# A nanobody against a bacterial dihydrolipoamide acyltransferase

Target sequence: MAEISFPLPDLGEGLIDATVLEWIVAVGDQVERNQPLVEVETTKSSLELPSPQAGKVLRIHGEPGDTINVGEELIVFEVADDTAGIVGTVPQEAAPKRRVRLSANLDED

Starting nanobody (VHH): QVQLQESGGGLEQPGGSLRLSCATSGVISSFLIVGWYRQAPGKQRELVATFTRIGSTYYADFVEGRFTISRDNAKNTVYLQMNGLRPEDTAVYYCHARERRGRYGDFDDYWGQGTQVTVSS

Modelled complex:
């Protein structure tokens, strides 16, 4: 499994940060490219930040009310890493029982 | 406990139109997001369109400008106007609403039972 991190992007107009108003997605959600992720507020306006790609949300940073700087990690996606031969010795021996109850796994919202 | 009920599905010819409705028992303006998903036989459910609390809309790429999501807060109803229908739009269409349950990242998701849309030649 690989992680892809995306920072708070350049918001233009000399803006260096934004305050989180409301997350629209949660950890475990599958999102699509351009799907709204989070509403933020700047000194100029409020806006919704779109997802830069499809992925399963692994982590989000910033509770409502928190200020995040441009360039700081905002959201992390989980993606499959099909180059497992390059990863080498991951001690994930024969997929332990991560699918004991698939219906209760990380795909639940 | 919020109830969602879809209507407006049916059989159409390619190029035709349908308007889907989703009546909600909750206050529609209080949901963080409402929207439409679809699921064709043998495929995973996929997002079609959403409408956020602050009025922004999102459409999946395959919509290609043919569908319009809207809402009527007084009637607690979400709509999907579907124009230019194609056979690949054939699916069960589900209404979805998300409500904050707690403070941080904790949501309740509600789904309707679905309405069948069939586009045939």
């Amino acid at each position: 499994m690989a992680e892809i991190s995306f920072p708070l992007p350049d918001l233009g107009e000399g803006l260096i940060d934004a305050t989180v108003l409301e997350w629209i997605v949660a950890v475990g959600d599958q999102v699509e490219r351009n799907q709204p992720l989070v509403e933020v507020e700047t000194t100029k306006s409020s806006l919704e930040l779109p997802s830069p790609q499809a992925g399963k949300v692994l982590r989000i940073h910033g509770e409502p009310g928190d200020t995040i700087n441009v360039g700081e990690e905002l959201i992390v996606f989980e993606v499959a890493d099909d180059t497992a031969g390059i990863v080498g010795t991951v001690p994930q021996e024969a997929a332990p029982k991560r699918r004991v109850r698939l219906s209760a796994n990380l795909d639940e919202d | 406990q919020v109830q969602l009920q879809e209507s407006g599905g049916g059989l159409e010819q390619p190029g035709g139109s349908l308007r889907l409705s989703c009546a909600t028992s909750g206050v529609i303006s209080s949901f963080l997001i409402v929207g439409w998903y679809r699921q064709a036989p043998g495929k995973q459910r996929e997002l079609v369109a959403t409408f956020t609390r602050i009025g922004s809309t999102y459409y999946a790429d395959f919509v290609e400008g043919r569908f319009t999501i809207s809402r009527d807060n007084a009637k607690n109803t979400v709509y999907l106007q579907m124009n230019g229908l194609r056979p690949e739009d054939t699916a069960v269409y589900y209404c979805h609403a998300r409500e904050r349950r707690g403070r941080y990242g904790d949501f309740d998701d509600y789904w309707g039972q679905g309405t069948q849309v069939t586009v045939s030649s």

The target came from the dihydrolipoamide acyltransferase component of a bacterial branched-chain alpha-keto acid dehydrogenase complex. The strands of its binding site presented the acidic Glu22, Asp29, Glu39 and Glu48, along with Trp23, Ser46, Leu47 and Ile60. Its loops added a nonpolar stretch from Ile24 to Val27 and the segments Glu32 to Pro36 and Gly62 to Pro64.

All structures and binding outcomes here were computed, not measured. Residues are numbered sequentially along each chain, without an antibody numbering scheme. Each round applied one or more mutations to the incumbent, the best nanobody so far.

## CDR2 and the target's acidic strands

Round 1 introduced Ile33Glu + Arg53Leu + Ser56Gly. In CDR1, Ile33 had packed against target Ile24; in CDR2, Arg53 had formed a salt bridge with target Glu39, and Ser56 a hydrogen bond with target Glu48. The calculation strongly disfavored the variant and could not place it reliably. A charge beside a nonpolar side chain and the removal of two polar partners were all plausible causes.

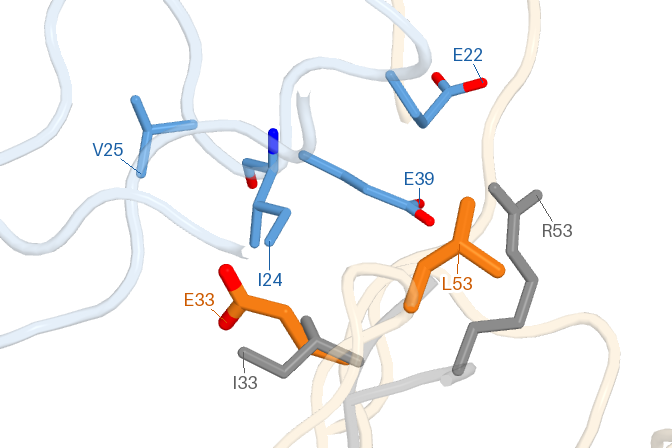
Arg53Leu and Ile33Glu on the earlier pose near target Glu22, Ile24 and Glu39, with old side chains gray, new ones orange and target residues blue. Only one of the repeated predictions is pictured each time, with dashes for its possible hydrogen bonds; the text counts only contacts that most of the models share.

Round 2 tried Ile54Arg + Tyr58Phe, both in CDR2. Ile54 had rested on target Glu39 and Glu48, and Tyr58 on target Asn34, Gln35 and Pro36. The pair was favored by the calculation and entered the incumbent. Arg54 kept the old packing, reached target Ser46 and formed a salt bridge with Glu39, while Phe58 extended its contacts to target Glu32. A positive charge probably suited the two carboxylates, and the tyrosine hydroxyl seemed dispensable, but the mutations shared the credit.

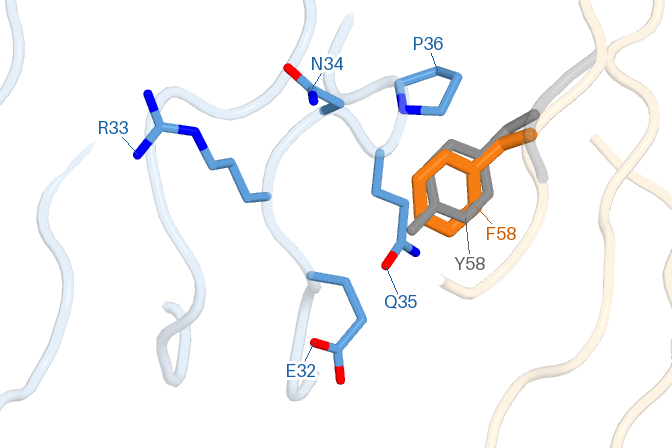
Tyr58Phe beside the target loop from Glu32 to Pro36.

In round 3, Arg54Pro replaced the arginine lying across target Glu39, Ser46 and Glu48. The calculation disfavored it. Proline only grazed the two glutamates, and the salt bridges from both binder positions 53 and 54 disappeared, as did contact between binder Phe107 and target Trp23. Proline lacks arginine's reach and charge, and its ring may also have constrained the loop.

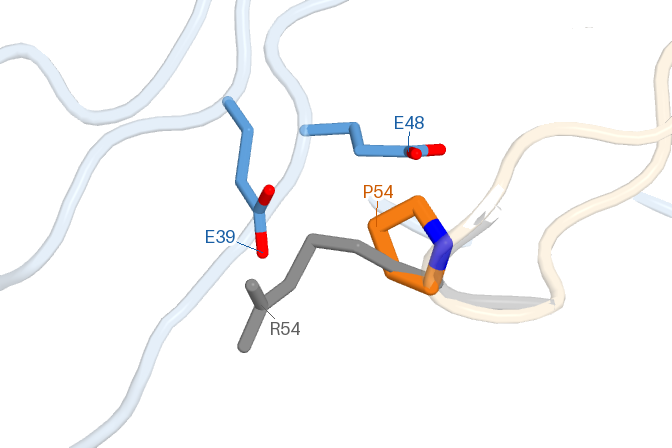
Arg54Pro near target Glu39 and Glu48, with the old binder laid onto the new pose.

Round 4 combined Thr52Ile + Arg54Ser + Arg98Glu. Thr52, in CDR2, had packed on target Pro36 and Glu48 and hydrogen-bonded to the latter; Arg54 had bridged to target Glu39. Arg98, in CDR3, had paired with target Asp29 and hydrogen-bonded to the backbone of target Ile24. This set was heavily disfavored, and no dependable pose emerged. It removed a hydroxyl and two positive charges, and probably set up repulsion with Asp29.

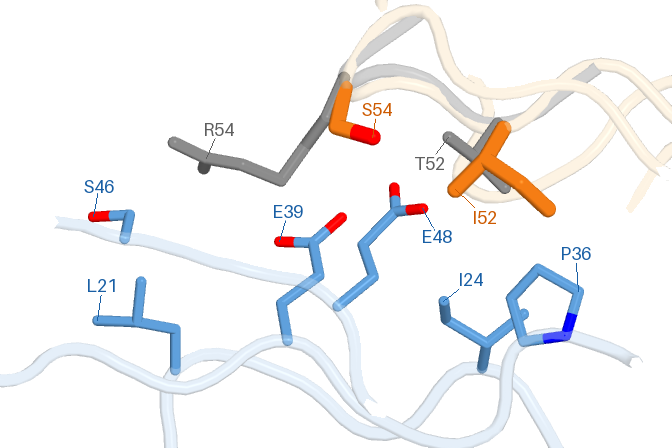
Thr52Ile and Arg54Ser on the earlier pose near target Pro36, Glu39, Ser46 and Glu48.

## Around target Glu22 and the neighboring strands

Round 5 tested Leu32Ser at a CDR1 residue that packed against target Glu22. The calculation preferred the incumbent. Ser32 hydrogen-bonded to Glu22 and binder Arg53 gained a salt bridge to it, while binder Tyr104 lost contact with target Pro64. The new polar bonds apparently failed to repay the loss of nonpolar bulk, perhaps because an exposed glutamate is already well served by water.

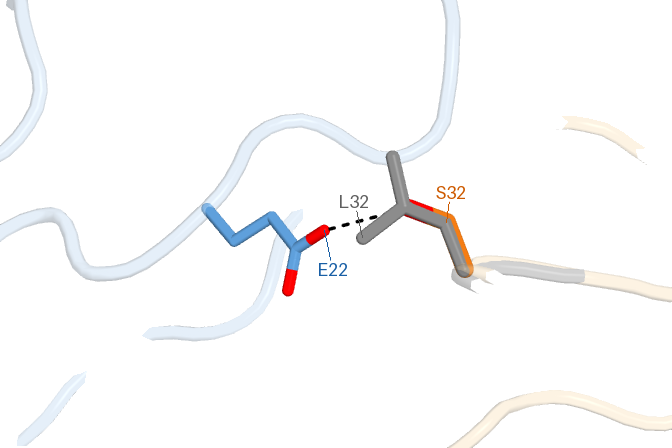
Leu32Ser beside target Glu22, with the old binder laid onto the new pose.

Arg54Asn + Ser56His + Arg98Met followed in round 6. The old side chains had engaged target Glu39, Glu48 and Asp29, respectively, with Arg98 also holding the Ile24 backbone. The variant was strongly disfavored and had no trustworthy docked structure. Losing two cations against an acidic surface was a likely cause, although the bulkier histidine could have contributed.

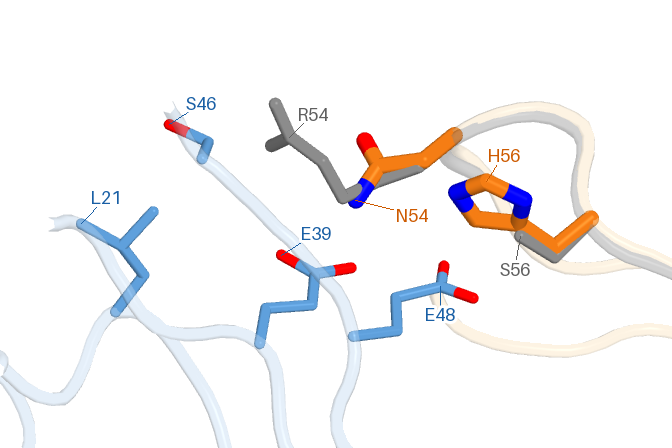
Arg54Asn and Ser56His on the earlier pose near target Glu39, Ser46 and Glu48.

Round 7 made Ser56Thr + Arg100Ile. Ser56 had hydrogen-bonded to target Glu48, and Arg100, in CDR3, had both packed and formed a salt bridge with target Glu22. The calculation favored this variant, which became the incumbent. Thr56 preserved the hydrogen bond, Ile100 still packed on Glu22, and binder Leu32 gained contact with target Ile24. The Glu22 salt bridge thus appeared expendable, though either mutation could have supplied the gain.

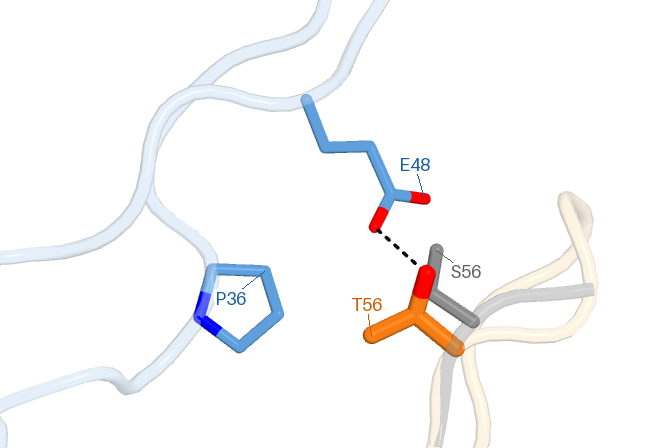
Ser56Thr near target Pro36 and Glu48.

Round 8 applied Ile33Val + Arg53Lys to the residues contacting target Ile24 and Glu39, respectively. The calculation was essentially indifferent, so the incumbent stayed. Val33 still packed on Ile24, whereas Lys53 found no lasting partner. The salt bridge from position 53 seemed to matter little here, at least with the positive charge retained.

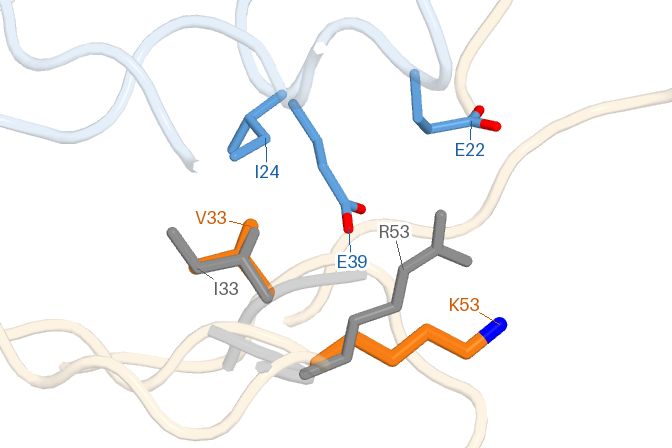
Ile33Val and Arg53Lys near target Glu22, Ile24 and Glu39.

In round 9, Arg53Leu + Arg98Ala replaced the partners of target Glu39 and of target Asp29 and the Ile24 backbone. The result was strongly disfavored by the calculation, with no credible pose. Round 8 suggested that Arg98 was the greater loss, but this time position 53 had also given up its charge.

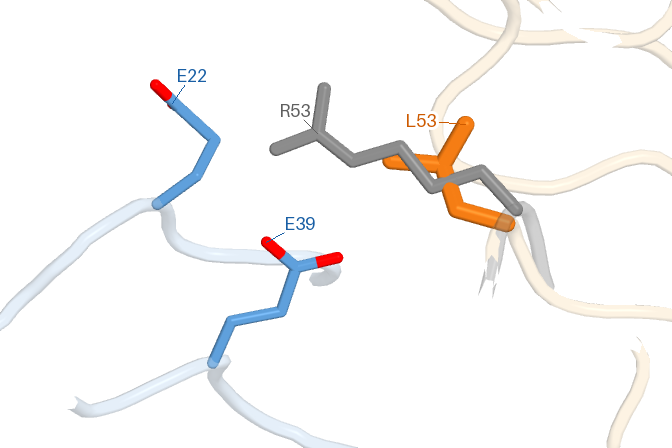
Arg53Leu on the earlier pose near target Glu22 and Glu39.

## Target Glu48 and Ile24

Round 10 examined Thr52His, where threonine had touched target Pro36 and hydrogen-bonded to target Glu48. The calculation disfavored this single mutation by a wide margin. His52 still bonded to Glu48, but packed on target Ile24 instead of Pro36; the pose shifted, and binder Arg54 lost its packing on Glu48. The ring was probably too large for the space, and keeping the hydrogen bond did not compensate.

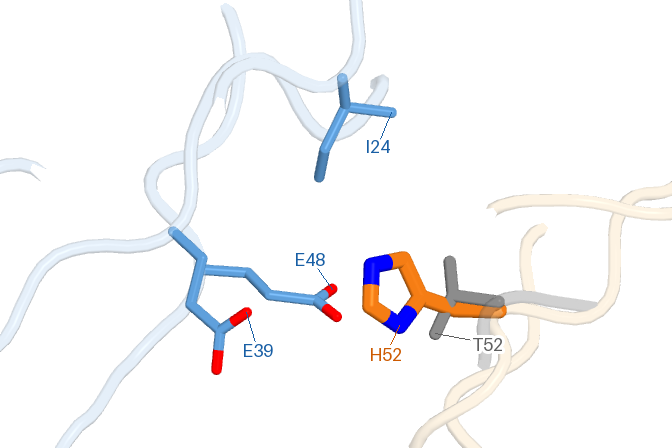
Thr52His near target Ile24, Glu39 and Glu48, with the old binder laid onto the new pose.

Round 11 brought together Ile33Val + Thr56Pro + Ile100Gln, at residues that had packed on target Ile24, hydrogen-bonded to target Glu48 and packed on target Glu22, respectively. The combination was disfavored. Val33 kept its contact, but Pro56 had no stable partner and Gln100 merely brushed Glu22. Binder Arg53 and Arg54 gained polar bonds, while Arg54 and Phe58 lost some packing. Since Val33 had seemed harmless in round 8, the missing hydroxyl at 56 and the reduced packing at 100 were the likelier causes.

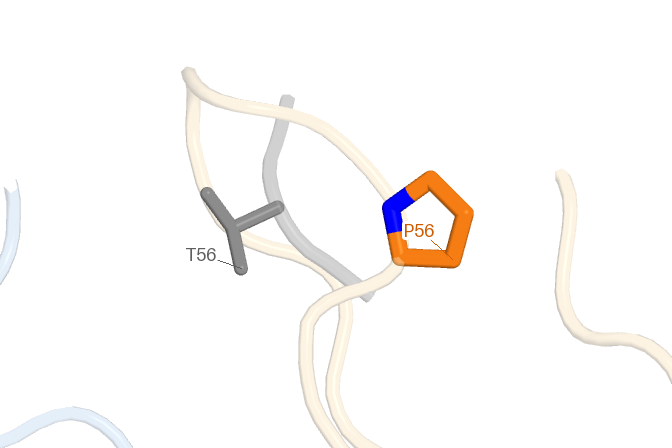
Thr56Pro, with the old binder laid onto the new pose and no target residue close enough to be drawn.

Round 12 tried Leu32Ile on a side chain that by then touched target Glu22 and Ile24. The isomer was favored by the calculation and carried forward. Ile32 packed on Ile24, and its contact with Glu22 was absent here, although it appeared in later models. The contacts did not explain the gain; branching nearer the backbone may have suited the shape of CDR1.

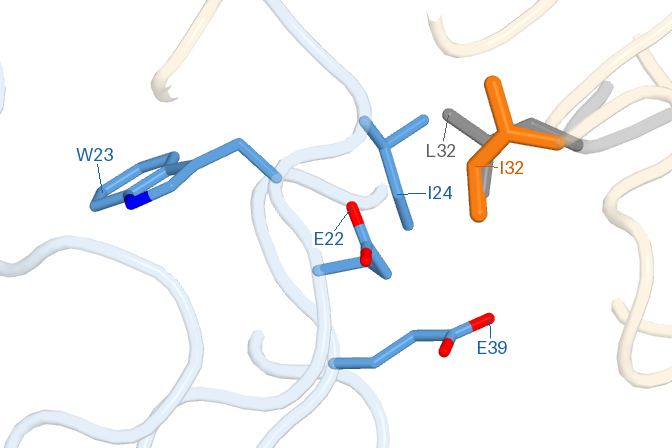
Leu32Ile near target Glu22, Trp23 and Ile24.

## CDR3, the target loops and the flanking contacts

Round 13 paired Arg98Lys + Phe107Leu in CDR3. Arg98 had held target Asp29 and the Ile24 backbone, and Phe107 had covered target Trp23 through Ala26. The calculation disfavored the pair. Lys98 kept the salt bridge but lost the backbone hydrogen bond, Leu107 reached only Ile24 and Val25, and the pose moved. Arginine's forked head can serve two partners more readily than lysine's single amine, which might explain the result, as might the loss of the broad aromatic ring.

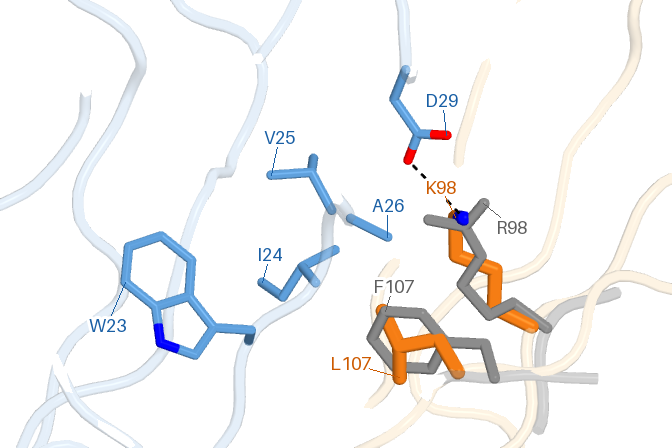
Phe107Leu and Arg98Lys near target Trp23 to Ala26 and Asp29.

Round 14 introduced Ile33Val + Tyr104Phe + Gly105Asn. Ile33 had packed on target Ile24; in CDR3, Tyr104 had touched target Glu63, and Gly105 had made no persistent contact. The calculation favored the trio, and all three joined the incumbent.

Val33 stayed on Ile24, and Phe104 spread across target Ile60, Gly62 and Glu63. Asn105 hydrogen-bonded to the backbone of target Val25 and Val27 and packed on Ala26 and Ile60. Elsewhere in the binder, Arg103 gained a salt bridge to target Glu63 and Thr56 touched target Pro36, while Phe107 left Ile24. The CDR3 mutations probably mattered most, since even a nonpolar loop offers backbone groups to an amide, but neither was tested alone.

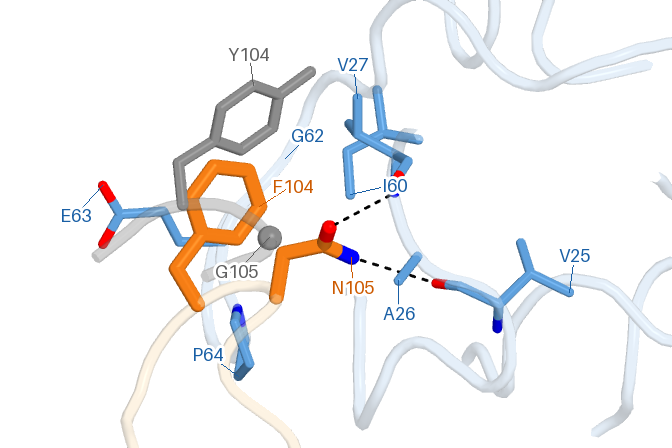
Tyr104Phe and Gly105Asn near target Val25 to Val27, Ile60 and Gly62 to Pro64.

Round 15 tested Arg54Thr + Arg103Leu + Asn105Leu. Arg54 had packed on target Glu39, Ser46 and Glu48 and was now hydrogen-bonded to the Ser46 backbone. Arg103 had paired with target Glu63, and Asn105 with the backbone of target Val25 and Val27. The variant was disfavored. Thr54 hydrogen-bonded to Glu48, Leu103 made no consistent contact, and Leu105 packed on target Trp23 and Ile60; binder Thr56 lost target Pro36. The new contacts seemingly could not replace the lost charges and backbone bonds.

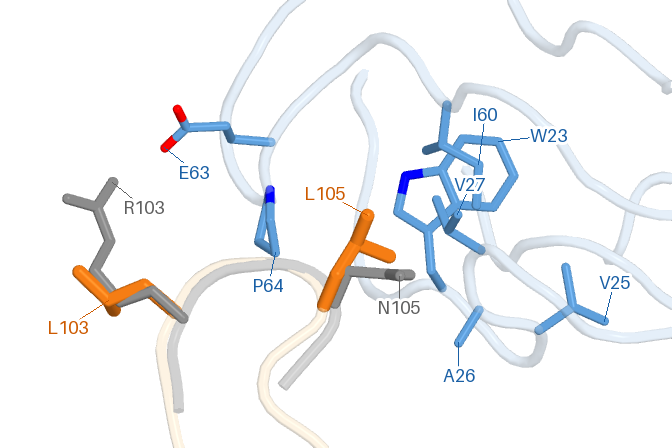
Asn105Leu and Arg103Leu near target Trp23, Val25 to Val27, Ile60 and Glu63.

In round 16 came Val33Ile + Arg98Glu + Asn105Asp, at the residues engaging target Ile24, target Asp29 and the Ile24 backbone, and the target Val25 and Val27 backbone, respectively. The calculation strongly disfavored them and yielded no reliable pose. Ile33 had been accommodated before, so the two new carboxylates were the likely problem. Glu98 would face an aspartate, and Asp105 lacked asparagine's side-chain hydrogen-bond donor.

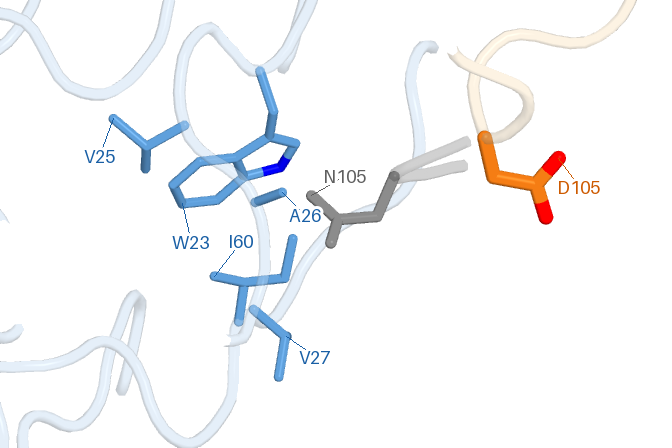
Asn105Asp on the earlier pose near target Trp23, Val25 to Val27 and Ile60.

Round 17 applied Ile32Val + Arg54Lys. Ile32 had packed on target Glu22 and Ile24, and Arg54 had spanned target Glu39, Glu48 and Ser46, bonding to the serine's backbone. The calculation favored the incumbent over this pair. Val32 kept both contacts, and Lys54 bridged to Glu39 and hydrogen-bonded to Ser46 without packing on it. Binder Arg53 switched from target Glu39 to Glu22, and binder Asn105 lost its bond to target Val25. Smaller side chains may have fitted less closely, but the contacts offered no clear explanation.

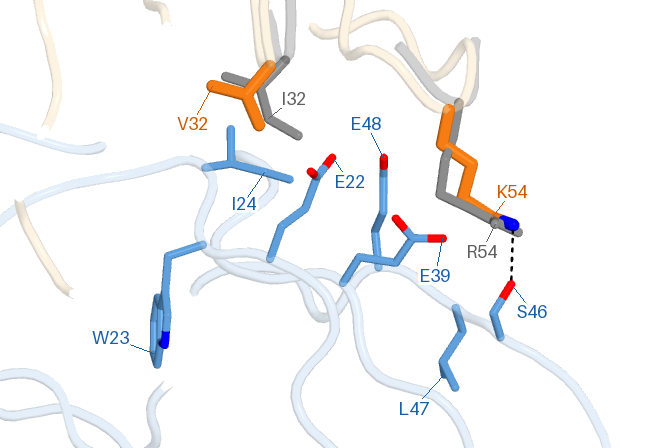
Arg54Lys and Ile32Val near target Glu22, Ile24, Glu39, Ser46 and Glu48.

## The assembled interface

The best design overall was the incumbent from round 14: QVQLQESGGGLEQPGGSLRLSCATSGVISSFIVVGWYRQAPGKQRELVATFTRRGTTFYADFVEGRFTISRDNAKNTVYLQMNGLRPEDTAVYYCHAREIRGRFNDFDDYWGQGTQVTVSS

It carried Leu32Ile + Ile33Val + Ile54Arg + Ser56Thr + Tyr58Phe + Arg100Ile + Tyr104Phe + Gly105Asn. The calculation strongly favored it over the starting nanobody and modelled its interface with confidence.

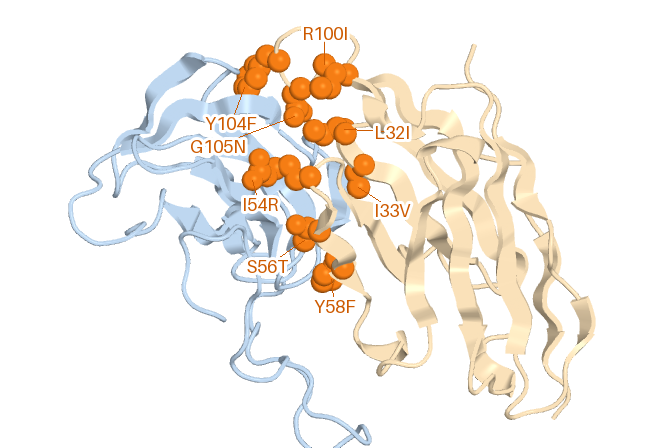
The final complex, with the target pale blue, the binder pale orange and side chains that differ from the start as orange spheres.

The predictions favored a binder that met this acidic surface with well-placed arginines and small hydroxyl groups. Binder Arg98 joined target Asp29 to the Ile24 backbone, and every variant replacing it was disfavored, although it was never mutated alone. Arg54 lay across target Glu39, Ser46 and Glu48, while Thr52 and Thr56 hydrogen-bonded to Glu48. Arg53 and Arg103 added salt bridges to target Glu39 and Glu63, with less evidence that these were needed.

Around those polar contacts, the favored designs used branched nonpolar side chains at binder positions 32, 33 and 100 against target Glu22 and Ile24. Phenylalanines at 58, 104 and 107 covered the target's Glu32 to Pro36 loop, its Ile60 to Glu63 stretch, and Trp23 with Ala26, respectively. An amide at binder position 105 engaged the backbone of target Val25 and Val27.

Single mutations argued against histidine at binder position 52, proline at 54 and serine at 32. Combined mutations argued, less directly, against adding acidic residues, stripping out arginines or losing the hydroxyl at 56. An extra salt bridge or hydrogen bond did not by itself ensure better predicted binding, especially where packing was lost.